The starting design was a 69-residue minibinder that laid two helices against a bacterial DUF488 domain-containing protein.

Target sequence: MTKPPFPASHLRVKRAYEPAASDDGTRLLVDRLWPRGLSRDKADVSDWLKDIAPSTALRQWFGHDPDRWAEFQHRYEIELQQHPSELERIRALAKKQTVTLVYGAHDELHNNAVALRNFLLRGKAGRSAIQKD

Starting binder: SNEEEEADTEEQAEELISMIESYIANNPEALSDGSSASAIRAREYLLDEIEHLIDALKLLAALRRARAQ

Predicted starting complex, target first:
Amino acid sequence: MTKPPFPASHLRVKRAYEPAASDDGTRLLVDRLWPRGLSRDKADVSDWLKDIAPSTALRQWFGHDPDRWAEFQHRYEIELQQHPSELERIRALAKKQTVTLVYGAHDELHNNAVALRNFLLRGKAGRSAIQKD
Amino acid sequence: SNEEEEADTEEQAEELISMIESYIANNPEALSDGSSASAIRAREYLLDEIEHLIDALKLLAALRRARAQ
């Protein structure tokens, strides 16, 4: 196991419906859909990275079913490997400052932002089994 | 701006319609009266997407009315 490419405390997750705070740092919405009923002002996101969100097919297959959480993470990690520039952008920000991944899901433990954070903290070692030398 | 929000909301409504259509095609139990846990979960998931679409359409209508005045 390699250590994370940035301090783990620099990468946070937070529900979009929780009030934005100054110590959230750079706030990145990582859902495909804008959160239901949330104004742009209240969301206070720095950017909306909708392309890094799970595919529609994967999100719908998961259907917020906790029994599918382990397999969801596995499948989402495969999808994330197709977005190396977006991943590197987030890692580069997290090296310098706090980055908060913002999500709309009700389940605070089993959602795409948690899965994305877990993947980002694994560093390049989690990608070496797929990448060639 | 209201024009940017209107365009974003229109795009999201179109995306939600497509998502709902594909969900029903892939999860026909969402339209059933079944009492299994999976059927209940599928119906609840579909209803959530439909309510999201309804909220987007209501917002879109409100934005268009405001621009027309």

All structures and outcomes here were computed, so experiments might show something different.

On the binder's first helix, Gln12, Leu16 and Met19 gathered around target Leu33, while Ser22 and Tyr23 met target Gln60. On the second, His52 lay against target Leu33 and Arg36, and Tyr45 reached target Arg59, Gln60, Gly63 and His64. Salt bridges joined binder Asp8, Glu15 and Glu49 to target Arg40, Arg32 and Arg59 respectively, binder Glu51 and Asp55 to target Arg36, and binder Arg41 to target Asp65.

The first step was Tyr23Ile, and predicted binding was worse than that of the starting design. The tyrosine had rested against target Gln60, whereas the shorter, branched isoleucine found no lasting partner. Binder Met19 also lost its hold on target Leu33 and Gln60, and new polar contacts with target Lys50 and Thr56 apparently did not compensate.

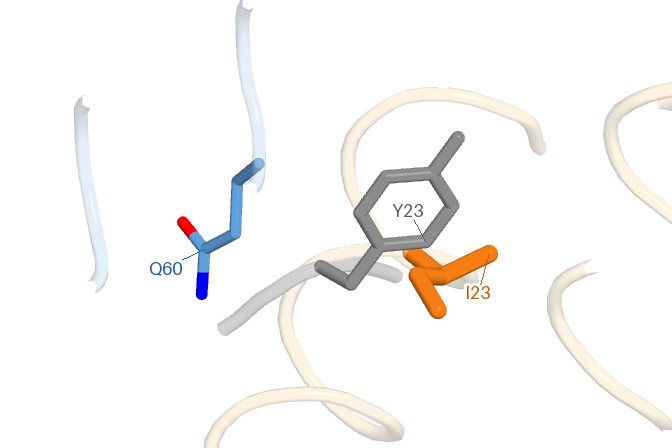
Tyr23Ile beside target Gln60, with the old side chain in gray, the new one in orange and the target in blue. In every panel, a dashed line is a polar contact in that particular model; some don't hold up in repeat predictions, and the text doesn't count them.

Adding Ser18Arg and Met19Glu was expected to make binding about the same, and they were not kept. Binder position 18 stayed out of the interface. Glu19 gave up methionine's packing against target Leu33 but gained a hydrogen bond to target Thr56 and a salt bridge to Arg59, possibly an even trade of hydrophobic contact for polar contact.

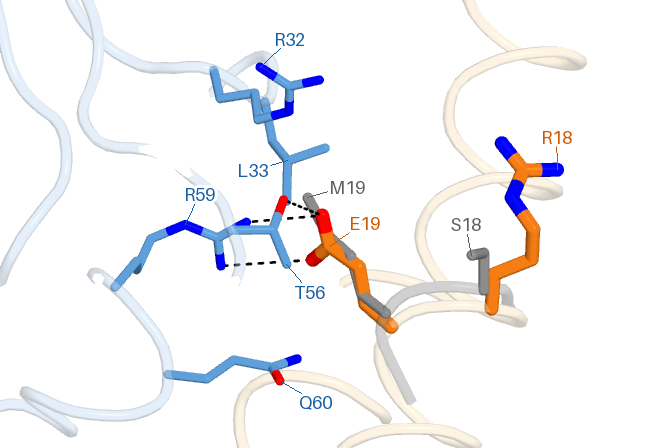
Met19Glu and Ser18Arg with target Arg32, Leu33, Thr56, Arg59 and Gln60.

Once Tyr23Ser was in the sequence, computed affinity was lower. Serine hydrogen-bonded to target Gln60 where the ring had packed against it. A small hydroxyl competing with water may have been worth less than the broad face of tyrosine, which isoleucine had also lacked.

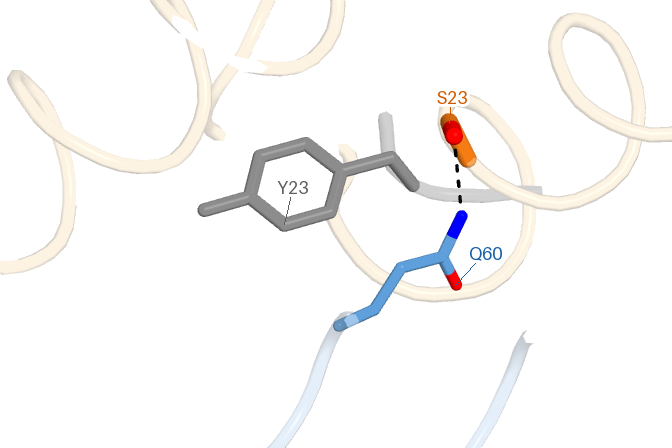
Tyr23Ser beside target Gln60.

The His52Glu variant was predicted to bind far less strongly. Histidine had fitted against a target loop, touching Leu33 and Arg36 and hydrogen-bonding to the backbone of Trp34. The mutant could not be placed reliably, so there were no new contacts to read. Glutamate lacks both the ring and its hydrogen-bond donor, and these probably mattered more than a charge complementary to the nearby arginine.

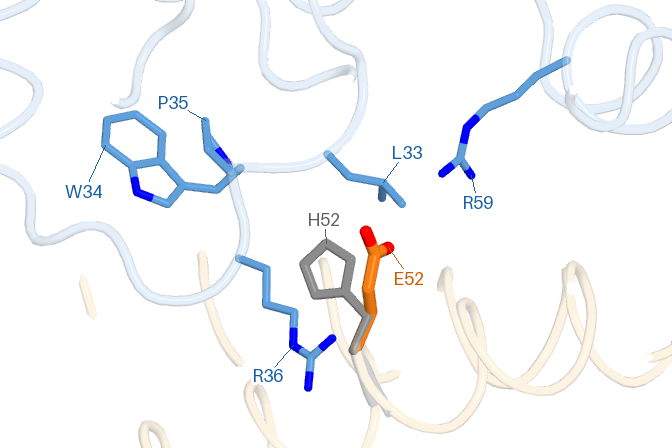
His52Glu with target Leu33, Trp34, Pro35, Arg36 and Arg59.

Tyr45Asn and Asp55Gln were modeled together and appeared to leave binding about the same, so neither was carried forward. Asn45 exchanged tyrosine's wide reach for packing and a backbone hydrogen bond at target Gly63. Gln55 still leaned on target Arg36, but the salt bridges from binder positions 55 and 51 both went, while binder Asp48 gained a backbone hydrogen bond with that arginine. Those charge pairs seemed replaceable in this setting.

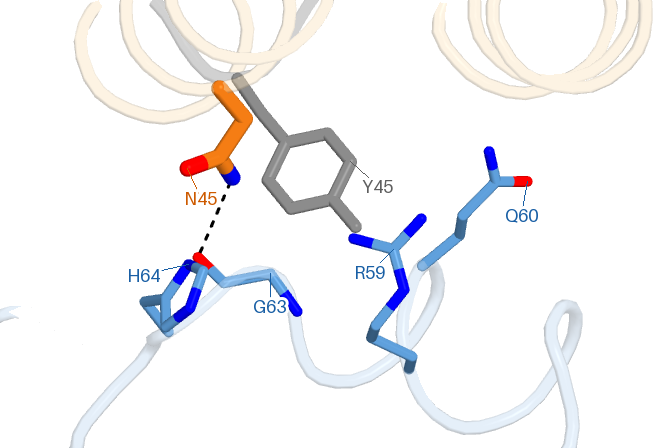
Tyr45Asn with target Arg59, Gln60, Gly63 and His64.

After Leu16Met and Tyr23Arg, predicted binding was far worse than that of the best design so far, still the starting one. Leucine had packed against target Leu33 and tyrosine against target Gln60, but with two long, flexible replacements no trustworthy arrangement emerged. Losing Tyr23 had already been costly on its own, so the share due to Leu16Met was unclear.

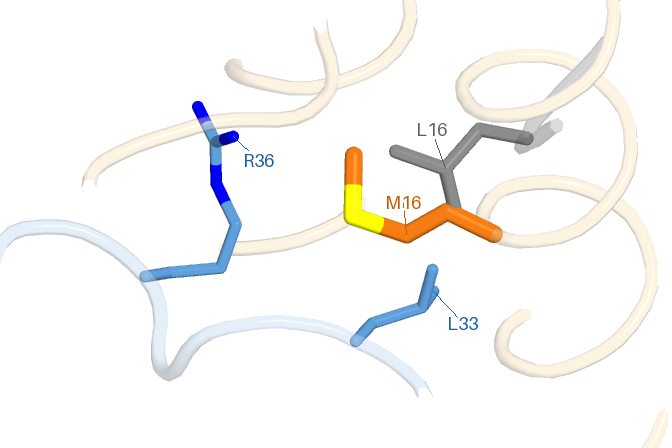
Leu16Met with target Leu33 and Arg36.

Adding Tyr45Asp and Glu49Asn was expected to weaken binding. Both original residues had engaged target Arg59 and Gln60, and neither shorter replacement kept a steady contact. The salt bridge from binder Glu15 to target Arg32 also disappeared. Since position 45 had tolerated asparagine, losing the charge and reach of Glu49 was a plausible cause, though it was not tested alone.

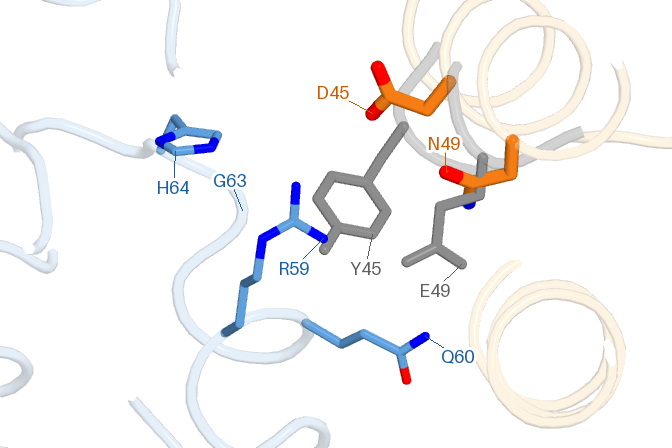
Tyr45Asp and Glu49Asn with target Arg59, Gln60, Gly63 and His64.

With Glu11Thr in place, computed affinity was essentially unchanged, and the mutation was set aside. Glutamate had only grazed target Lys50, and threonine made no lasting contact. The hydrogen bond from binder Ser22 to target Gln60 and the packing of binder Glu15 against target Arg32 dropped out at no evident cost.

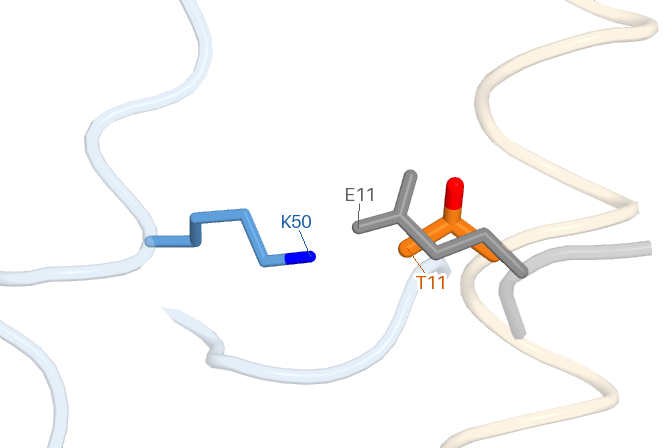
Glu11Thr near target Lys50.

The variant carrying Asp8Tyr and Glu51Ile was predicted to bind much less strongly. The two acids had paired with target Arg40 and Arg36, and without them the binder had no dependable placement. Bulky, uncharged side chains probably suited this arginine-rich stretch poorly, but the two effects could not be separated.

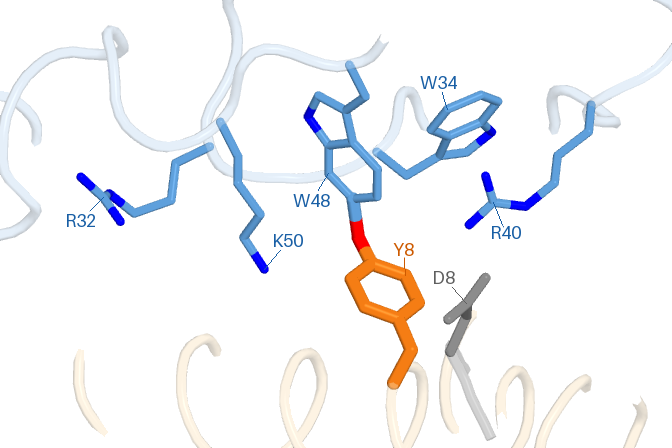
Asp8Tyr with target Arg32, Trp34, Arg40, Trp48 and Lys50.

The next step modeled Arg41Ser, which appeared to impair binding. Arginine had lain against target Asp65 and formed a salt bridge with it, while serine made no steady contact. Engaging this acidic spot on a largely basic site seemed to take a long, positive side chain.

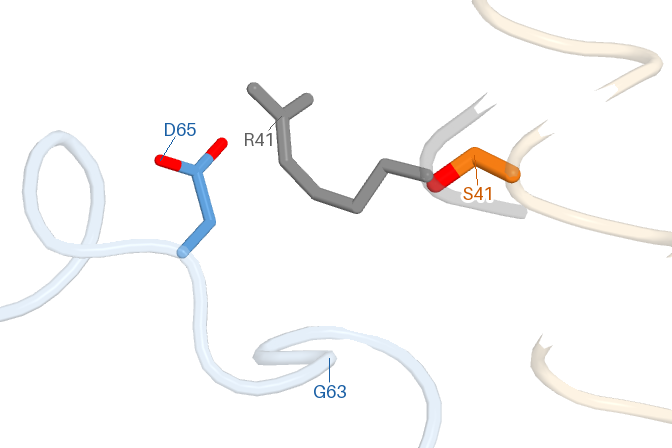
Arg41Ser with target Gly63 and Asp65.

Predicted binding after Met19Gly was better than that of the starting design, making this the best design so far. Glycine lost methionine's packing against target Leu33 and Thr56 and kept only the backbone hydrogen bond to target Gln60. The contacts did not explain the gain, and glycine usually destabilizes a helix. One possibility is that removing the side chain let the surfaces settle together more comfortably, which glutamate would not have allowed.

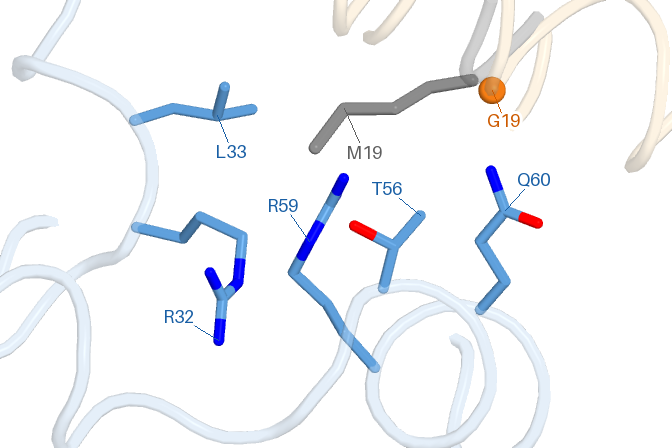
Met19Gly with target Arg32, Leu33, Thr56, Arg59 and Gln60.

Adding Leu16Ile and His52Leu to the Gly19 design was expected to make binding far weaker. Both original residues had touched target Leu33, and the mutant's position on the target was too uncertain to interpret. Leucine's side chain cannot reproduce histidine's hydrogen bond to the target Trp34 backbone. That reading fitted the His52Glu result, although the altered branching at position 16 may also have contributed.

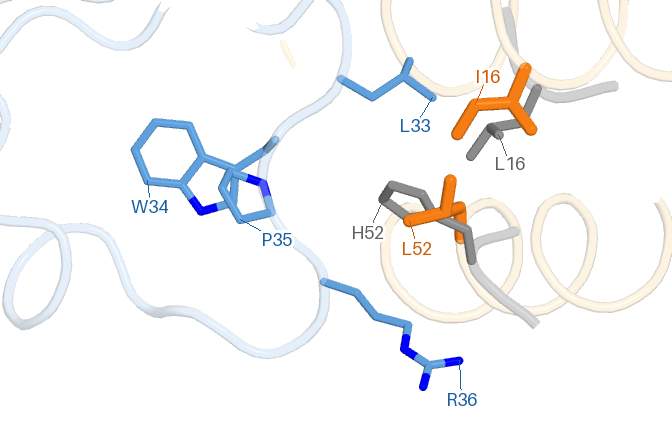
His52Leu and Leu16Ile with target Leu33, Trp34, Pro35 and Arg36.

Once Glu51Leu was in the sequence, computed affinity was much lower. Leucine still touched target Arg36 but could not pair with its charge. Packing was also lost between binder Asp8 and target Trp48, and between binder Gln12 and target Trp34. The same salt bridge had vanished harmlessly in the Tyr45Asn and Asp55Gln step, so the damage may have come from removing the acid itself or from a wider shift in fit.

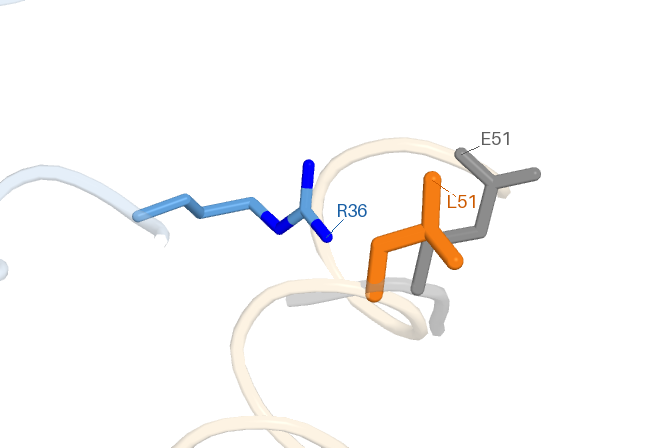
Glu51Leu beside target Arg36.

The Tyr23Phe and Ala68Gln variant was predicted to bind less strongly. Phenylalanine rested against target Gln60 as tyrosine had, and binder position 68 had no steady partner before or after, so the contacts offered no explanation. Either the missing hydroxyl or an indirect effect of Gln68 could have been responsible.

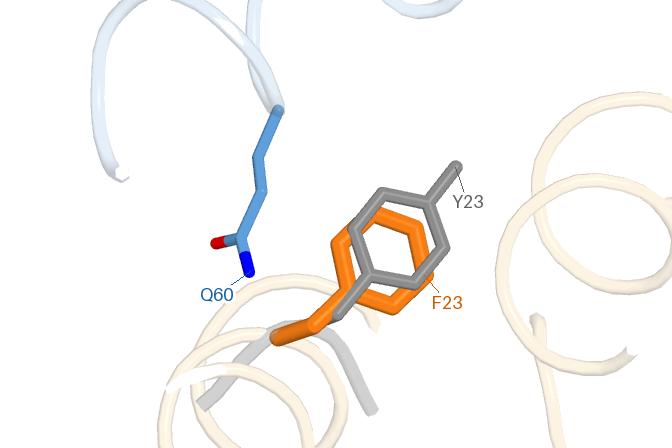
Tyr23Phe beside target Gln60.

Glu21Ser and Tyr45Leu were modeled together and appeared to enhance binding, so both joined Gly19 in the best design so far. Binder position 21 engaged the target in neither form. Leu45 kept only the packing against target Gln60, and binder Glu49 recovered the hydrogen bond to Gln60 seen in the starting design. A compact hydrophobic neighbor may have left Glu49 better placed, but the credit belonged to the pair of mutations.

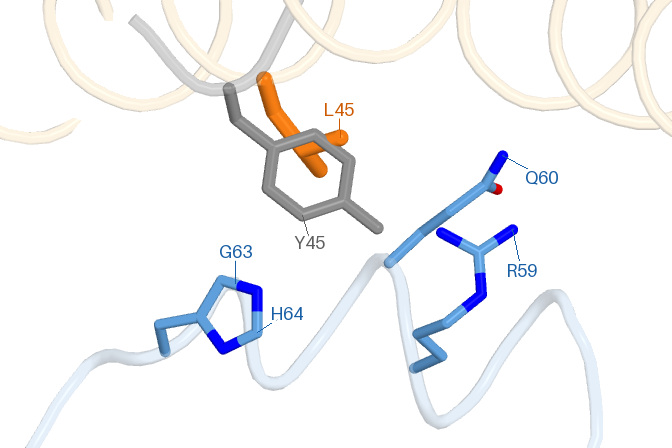
Tyr45Leu with target Arg59, Gln60, Gly63 and His64.

After Asp48Gly, predicted binding was better than that of the best design so far, and the mutation was kept. Aspartate had only brushed target Arg36, glycine made no lasting contact, and binder Arg41 stopped packing against target Asp65 while retaining its salt bridge. No new contact accounted for the gain. As at position 19, extra room may have helped.

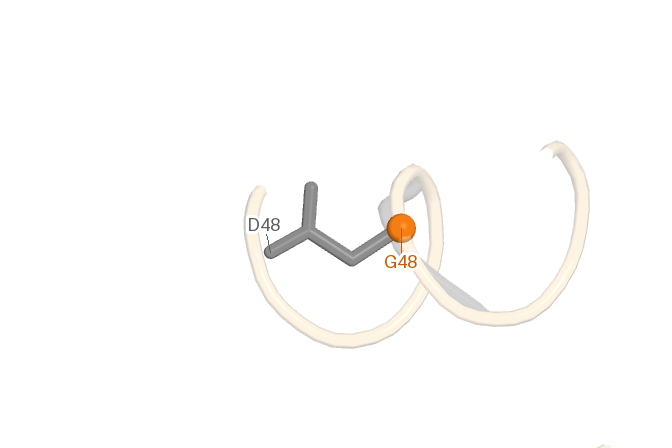
Asp48Gly, with no target residue close enough to be drawn.

With Asp8Glu in the sequence, computed affinity stayed about the same, so aspartate remained. Both acids formed a salt bridge with target Arg40 and packed against target Trp48, suggesting that this position could accommodate a little extra length with the charge preserved.

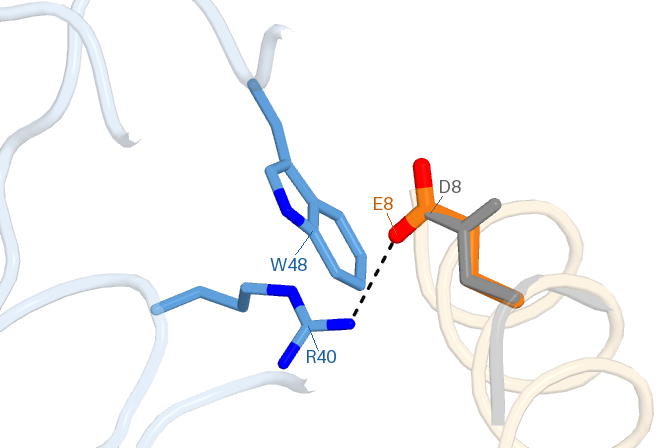
Asp8Glu with target Arg40 and Trp48.

The best design overall carried Met19Gly, Glu21Ser, Tyr45Leu and Asp48Gly. It was predicted to bind far better than the start, with a confidently modeled interface.

Final binder: SNEEEEADTEEQAEELISGISSYIANNPEALSDGSSASAIRARELLLGEIEHLIDALKLLAALRRARAQ

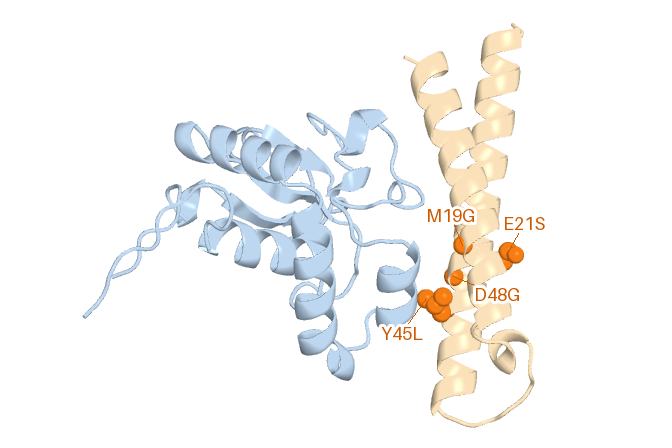
The final complex, with the target in pale blue, the binder in pale orange and the side chains that differ from the start as orange spheres.

Taken together, the predictions favored a binder that held the target's Leu33 to Arg36 loop with both packing and backbone hydrogen bonds. His52 was the best-supported part of that grip, accompanied by Gln12, which was never mutated, and hydrophobic Leu16, which was never mutated alone. Around it they favored complementary charges: binder Glu5 and an acid at position 8 for target Arg40, Glu49 for target Arg59, Glu51 for target Arg36, and Arg41 for target Asp65. Binder Glu11 and Asp55 also formed salt bridges in the final design, but had looked more forgiving when changed.

Near target Gln60, the predictions favored tyrosine at binder position 23 and leucine at 45, the latter tested only alongside Ser21. At positions 19 and 48 they favored glycine, even though it made fewer contacts. The changes to avoid were replacing His52 or Tyr23, putting a hydrophobic residue at position 51, cutting Arg41 down to a small neutral side chain, and giving up the contacts of positions 45 and 49 together.